Antibody Fv variants against a Paenibacillus HPr domain-containing protein

A surface that mixes exposed hydrocarbon with charged groups poses a chemical problem: a binder has to displace water from the former without burying the latter unpaired. The site on the HPr domain-containing protein from Paenibacillus is such a surface, formed mostly by helices and loops. All structures and binding effects described here, however plausible, were computed rather than measured.

Target sequence: MRKESLTVRRQGFHVILAKQFTELAASFASEEIRVVWPARNIISDAKSILGVMALDVSAGDVLELTAEGPEEDRAVEALAALWSEHG

Starting Fv: VH: QVQLVESGGGVVRPGRSLRLSCAASGFRRSRVTMNWVRQAPGKGLEWVAYISTSDGEKYYRDSVKGRFTISRDDSKNTLYLQMNSLRTEDTAVYYCARALDFRITPDSHAFTIYVWGLGTTVTVSS VL: DIVMTQSPLSLSVTPGEPASISCRSSQSLVLSAGYSGLDWYLQKPGHSPQLLIYLASDRFSGVPDRFSGSGSGTEYTLKISRVEAEDVGVYYCMQGTQLPLTFGQGTKLEIK

HC and LC denote the binder's heavy and light chains, and numbering is sequential along each chain. In the starting model, HC Leu100, Phe102, Thr112 and Tyr114 joined LC Tyr54 and Phe60 around target Leu50, while HC Ser30 hydrogen-bonded to target Asp56. Each trial was compared with the parent sequence, meaning the best design up to that point.

Bearing HC D101T in CDR-H3, the binder was predicted to bind less strongly. Aspartate had made no steady contact with the target, and the variant could not be placed reliably, so the contacts offered no explanation. An indirect role in shaping the loop was one possibility.

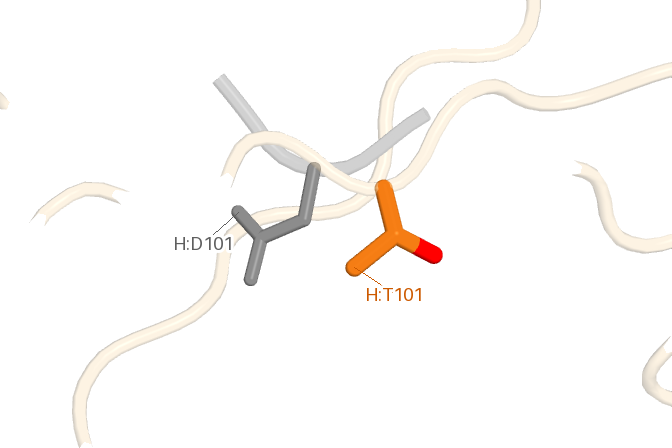
HC D101T is shown with the old side chain gray and the new one orange; target residues, blue in these close-ups, are too distant to appear here. Each close-up shows one of several predicted models, with close polar atoms joined by dashes; the text goes by what most predictions agree on, which may be fewer bonds.

With HC L100V in CDR-H3, binding would probably be compromised, according to the model. Leucine had rested against target Leu50 and Met53, whereas the valine variant had no dependable binding geometry. Valine is also nonpolar, but it is shorter and branches nearer the backbone, so it may have lacked the reach.

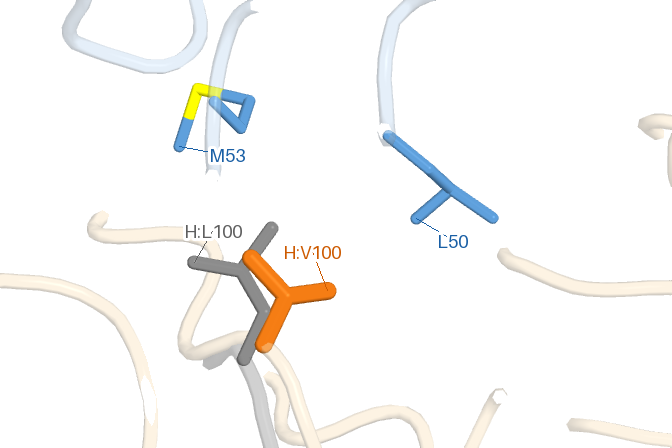
HC L100V is shown with target Leu50 and Met53.

The main point about LC Y54Q was that it weakened the predicted interaction. This framework tyrosine had lain against target Ile49 and Leu50 and hydrogen-bonded to the Leu50 backbone. The variant's placement was uncertain. Glutamine can form hydrogen bonds too, but presumably could not replace the ring's broad surface.

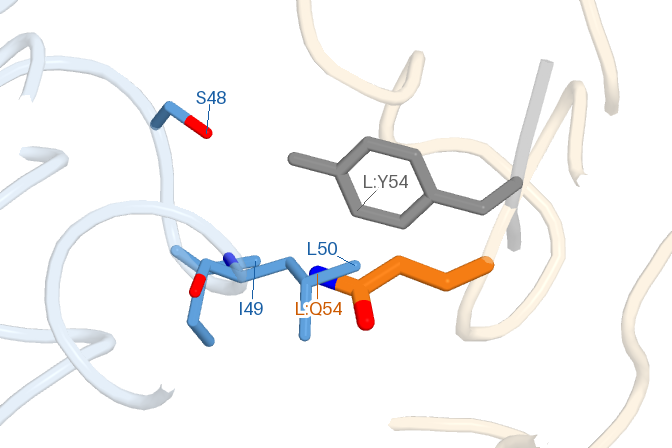
LC Y54Q is shown with target Ser48, Ile49 and Leu50.

After HC R31A in CDR-H1, computed affinity was about level with that of the parent sequence, which was retained. Arginine had only grazed target Met53, and alanine only grazed target Asp56. In this pose, the long side chain apparently contributed little.

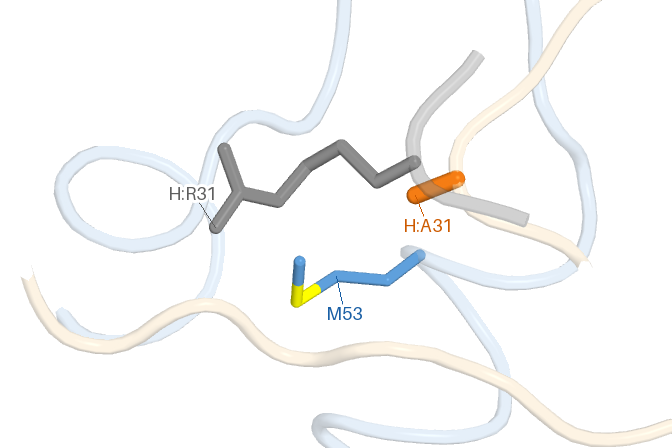
HC R31A is shown beside target Met53.

For the HC F102A variant, the prediction was poorer binding. The CDR-H3 phenylalanine had spanned target Ile49, Leu50 and Met53, and no reliable pose emerged without it. A methyl group probably left much of that nonpolar patch uncovered.

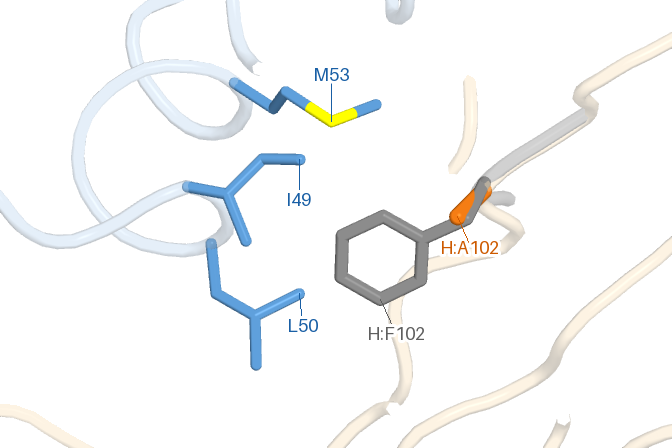
HC F102A is shown with target Ile49, Leu50 and Met53.

Against this target, HC Y114L was modelled as a worse binder than the parent sequence. The CDR-H3 tyrosine had contacted target Leu50 and Ala54, but leucine's contacts could not be established. Hydrophobic character alone seemed insufficient at this position.

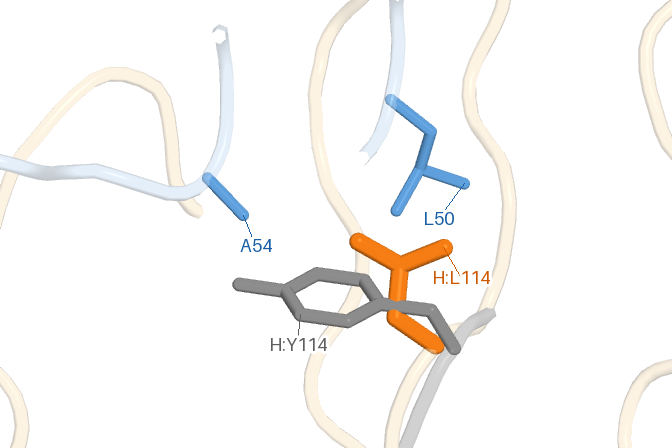
HC Y114L is shown with target Leu50 and Ala54, with the variant laid onto the parent's pose.

Bearing HC G26S in CDR-H1, the binder had roughly unchanged predicted strength. Glycine had made no lasting contact, and serine merely brushed target Arg40. Elsewhere, HC Ile104 lost its contact with target Val15. With no net benefit, the mutation was set aside.

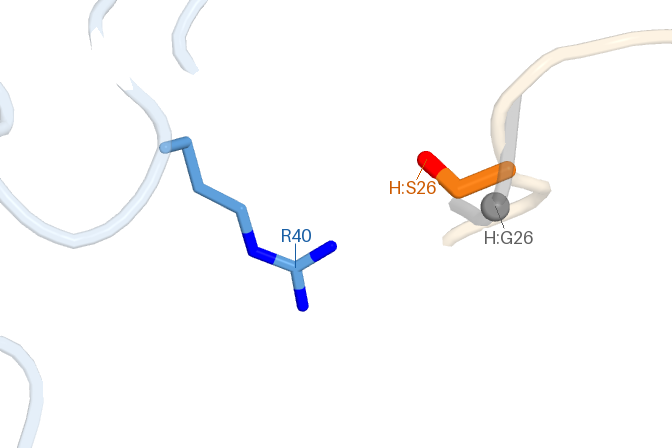
HC G26S is shown beside target Arg40.

With HC Y114W, binding was expected to be essentially untouched, and tyrosine stayed. Tryptophan lay against target Leu50 and Ala54 just as tyrosine had. Taken with the leucine result, this suggested that a flat aromatic face mattered more than the hydroxyl.

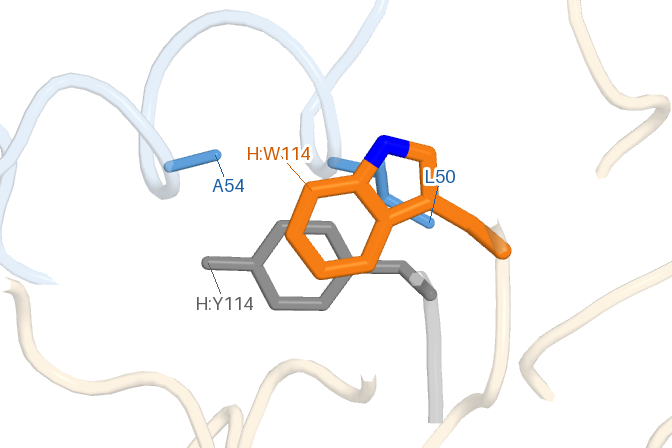
HC Y114W is shown with target Leu50 and Ala54.

The upshot of HC F102Y was that it left predicted binding about the same, so it was not kept. The pose shifted, with the ring retaining target Met53 but trading Ile49 and Leu50 for Val15. HC Leu100 picked up target Ala54 as HC Tyr114 lost it. HC Arg103 gained a backbone-to-backbone hydrogen bond with target Val15, and LC Asp58 a salt bridge with target Lys19. The gains and losses apparently cancelled.

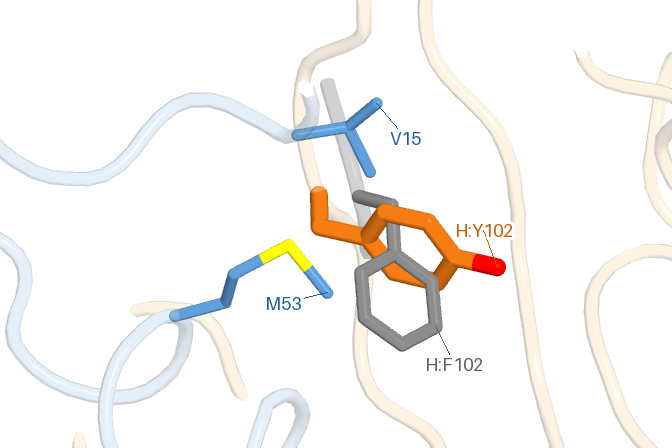
HC F102Y is shown with target Val15 and Met53, with the old binder laid onto the new pose.

After HC F102H, the binder showed a loss in computed affinity. Phenylalanine's contacts with target Ile49, Leu50 and Met53 gave way to a poorly defined complex. Histidine is aromatic but smaller and more polar, so the variants at this position together pointed to a need for a large, mostly nonpolar ring.

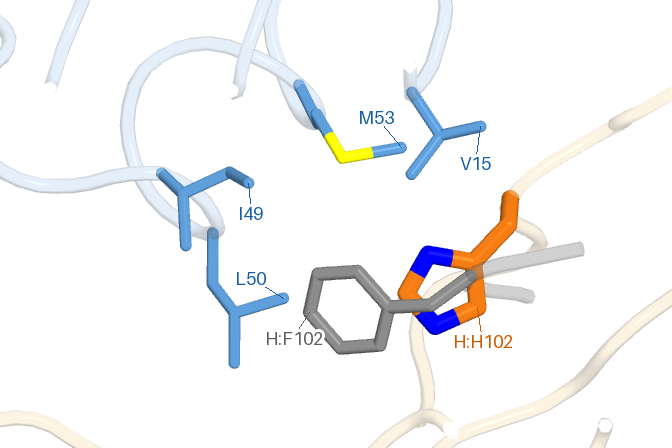
HC F102H is shown with target Val15, Ile49, Leu50 and Met53.

For the LC Y35F variant, the prediction was better binding, and it became the parent sequence. The CDR-L1 tyrosine had leaned on target Lys19; phenylalanine kept that contact and added target Val15. Removing the hydroxyl may have let the ring settle against hydrocarbon without the cost of stripping water from a polar group.

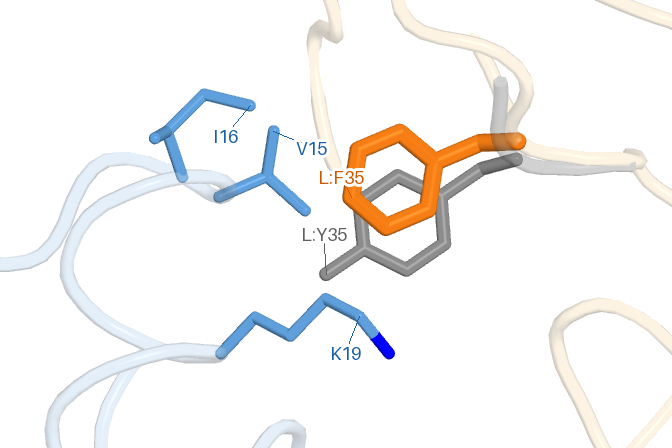
LC Y35F is shown with target Val15, Ile16 and Lys19, with the old binder laid onto the new pose.

HC R31E was modelled as a worse binder than this new parent sequence. In that parent, HC Arg31 lay against target Asp56, forming a salt bridge and a backbone hydrogen bond with it. Glutamate held no steady contact, plausibly because the two carboxylates repelled each other.

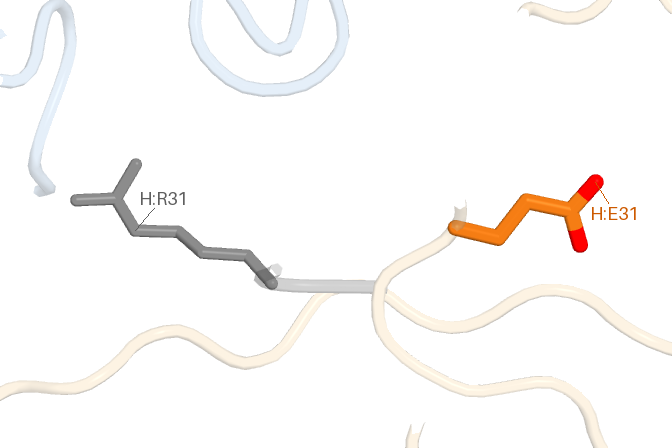
HC R31E is shown with the old binder laid onto the new pose and no target residue near enough to draw.

Bearing HC R31M, the binder was predicted to bind about as strongly, and arginine was retained. Methionine gave up the salt bridge and hydrogen bond but fitted against target Met53 and Asp56. Along with the earlier alanine result, this suggested that avoiding a negative charge here mattered more than supplying a positive one.

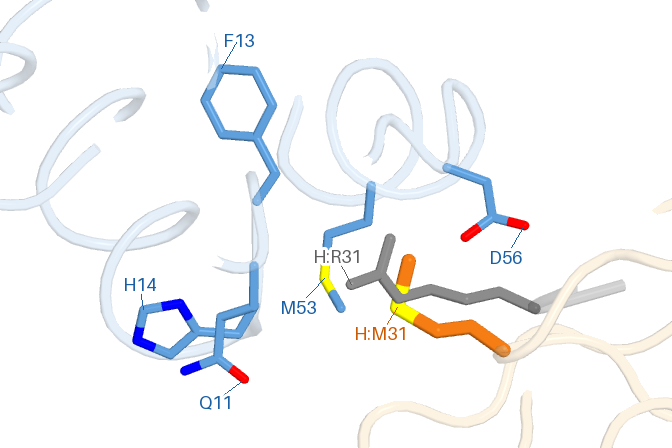
HC R31M is shown with target Gln11, Phe13, His14, Met53 and Asp56.

With LC S36I in CDR-L1, binding was expected to improve, and the mutation joined LC Y35F in the parent sequence. Neither serine nor isoleucine made steady contact with the target, so the contacts did not explain the gain. The branched side chain might have steadied the loop carrying LC Phe35.

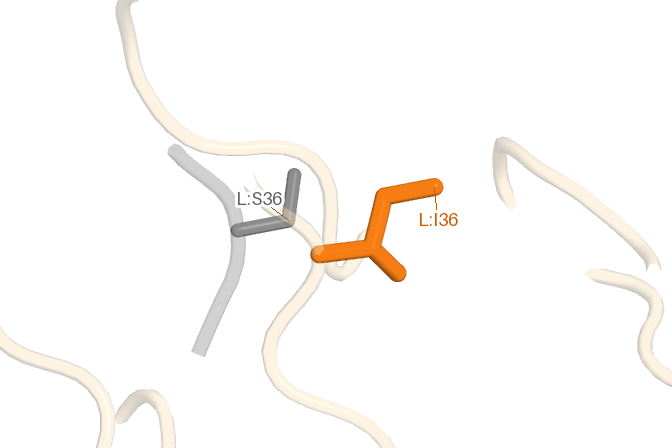
LC S36I is shown with no target residue close enough to draw.

The main point about LC L55I in CDR-L2 was that it left the predicted interaction much as it was. Both isomers only skimmed target Ile49, so moving the branch point probably changed little buried surface. Leucine stayed.

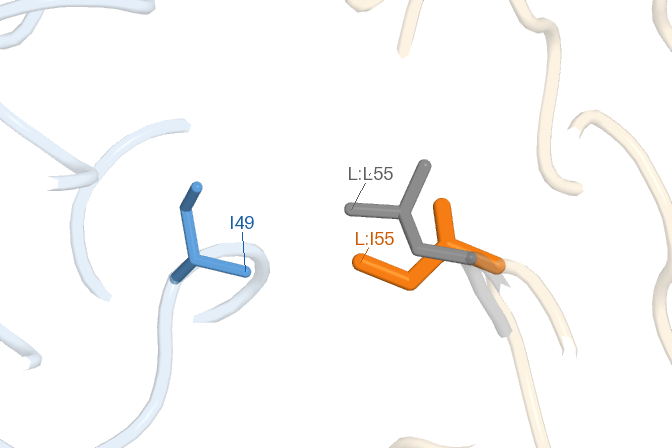
LC L55I is shown beside target Ile49.

After HC R103E in CDR-H3, the binder showed a gain in computed affinity, and the mutation was carried forward. Arginine and glutamate each made only glancing contact with target Val15, which left the gain unexplained. The charge reversal may have improved longer-range electrostatics, perhaps with target Lys19, although glutamate formed no salt bridge to the target.

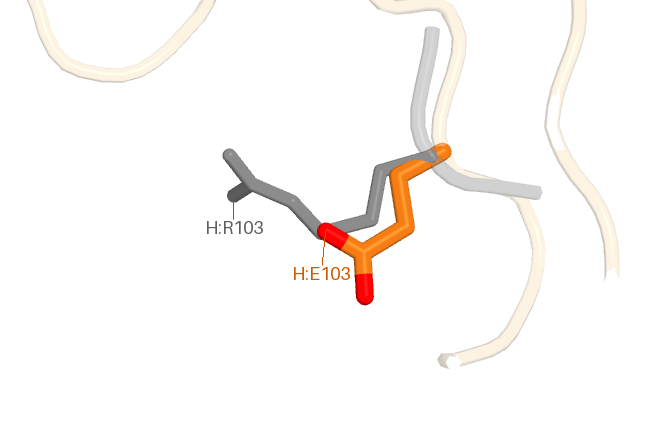
HC R103E is shown with no target residue within drawing range.

For the LC Y54M variant, the prediction was far weaker binding, and the parent sequence stood. Here tyrosine had covered target Ile49 and Leu50 while hydrogen-bonding to Ser48 and the Leu50 backbone. Methionine kept only the nonpolar contact with Leu50, and LC Phe35 also lost its contact with target Ile49. Since neither polar glutamine nor nonpolar methionine could stand in, the position probably depended on the combination of ring and hydroxyl.

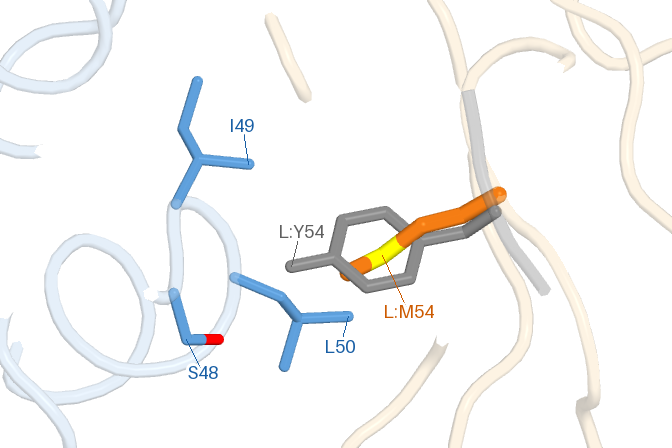
LC Y54M is shown with target Ser48, Ile49 and Leu50.

The best design overall combined LC Y35F/S36I with HC R103E. It was predicted to bind far better than the starting Fv, and its interface was modelled with confidence.

Final Fv: VH: QVQLVESGGGVVRPGRSLRLSCAASGFRRSRVTMNWVRQAPGKGLEWVAYISTSDGEKYYRDSVKGRFTISRDDSKNTLYLQMNSLRTEDTAVYYCARALDFEITPDSHAFTIYVWGLGTTVTVSS VL: DIVMTQSPLSLSVTPGEPASISCRSSQSLVLSAGFIGLDWYLQKPGHSPQLLIYLASDRFSGVPDRFSGSGSGTEYTLKISRVEAEDVGVYYCMQGTQLPLTFGQGTKLEIK

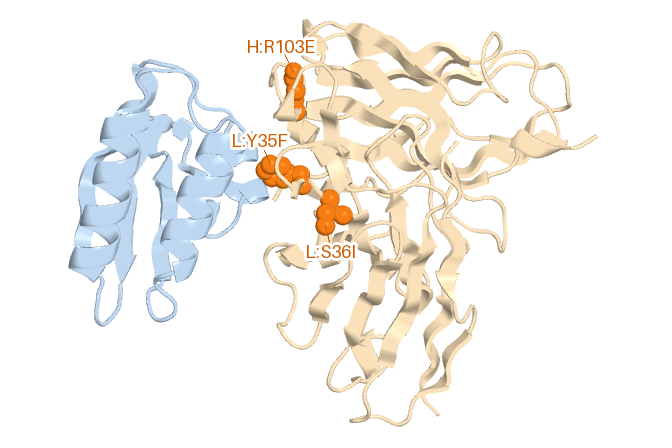
The whole final complex is shown with the target pale blue, the binder pale orange and the side chains that differ from the start as orange spheres.

For this target, the predictions favored broad nonpolar coverage of its helical residues Ile49, Leu50, Met53 and Ala54. That meant leucine's reach at HC 100, phenylalanine or tyrosine at HC 102, tyrosine or tryptophan at HC 114, and a hydrogen-bonding tyrosine at LC 54. Phenylalanine was preferred to tyrosine at LC 35, where it met target Val15, Lys19 and Ile49. HC Ile104 on target Val15, LC Phe60 on target Leu50, and HC Arg29 and Ser30 on target Asp56 completed the interface but were never varied.

Away from close contact, the predictions favored isoleucine at LC 36, glutamate at HC 103 and aspartate over threonine at HC 101, for reasons that remained uncertain. They argued against shrinking the central nonpolar side chains, putting histidine at HC 102, replacing LC Tyr54 with a flexible nonaromatic residue, or placing a negative charge at HC 31 near target Asp56.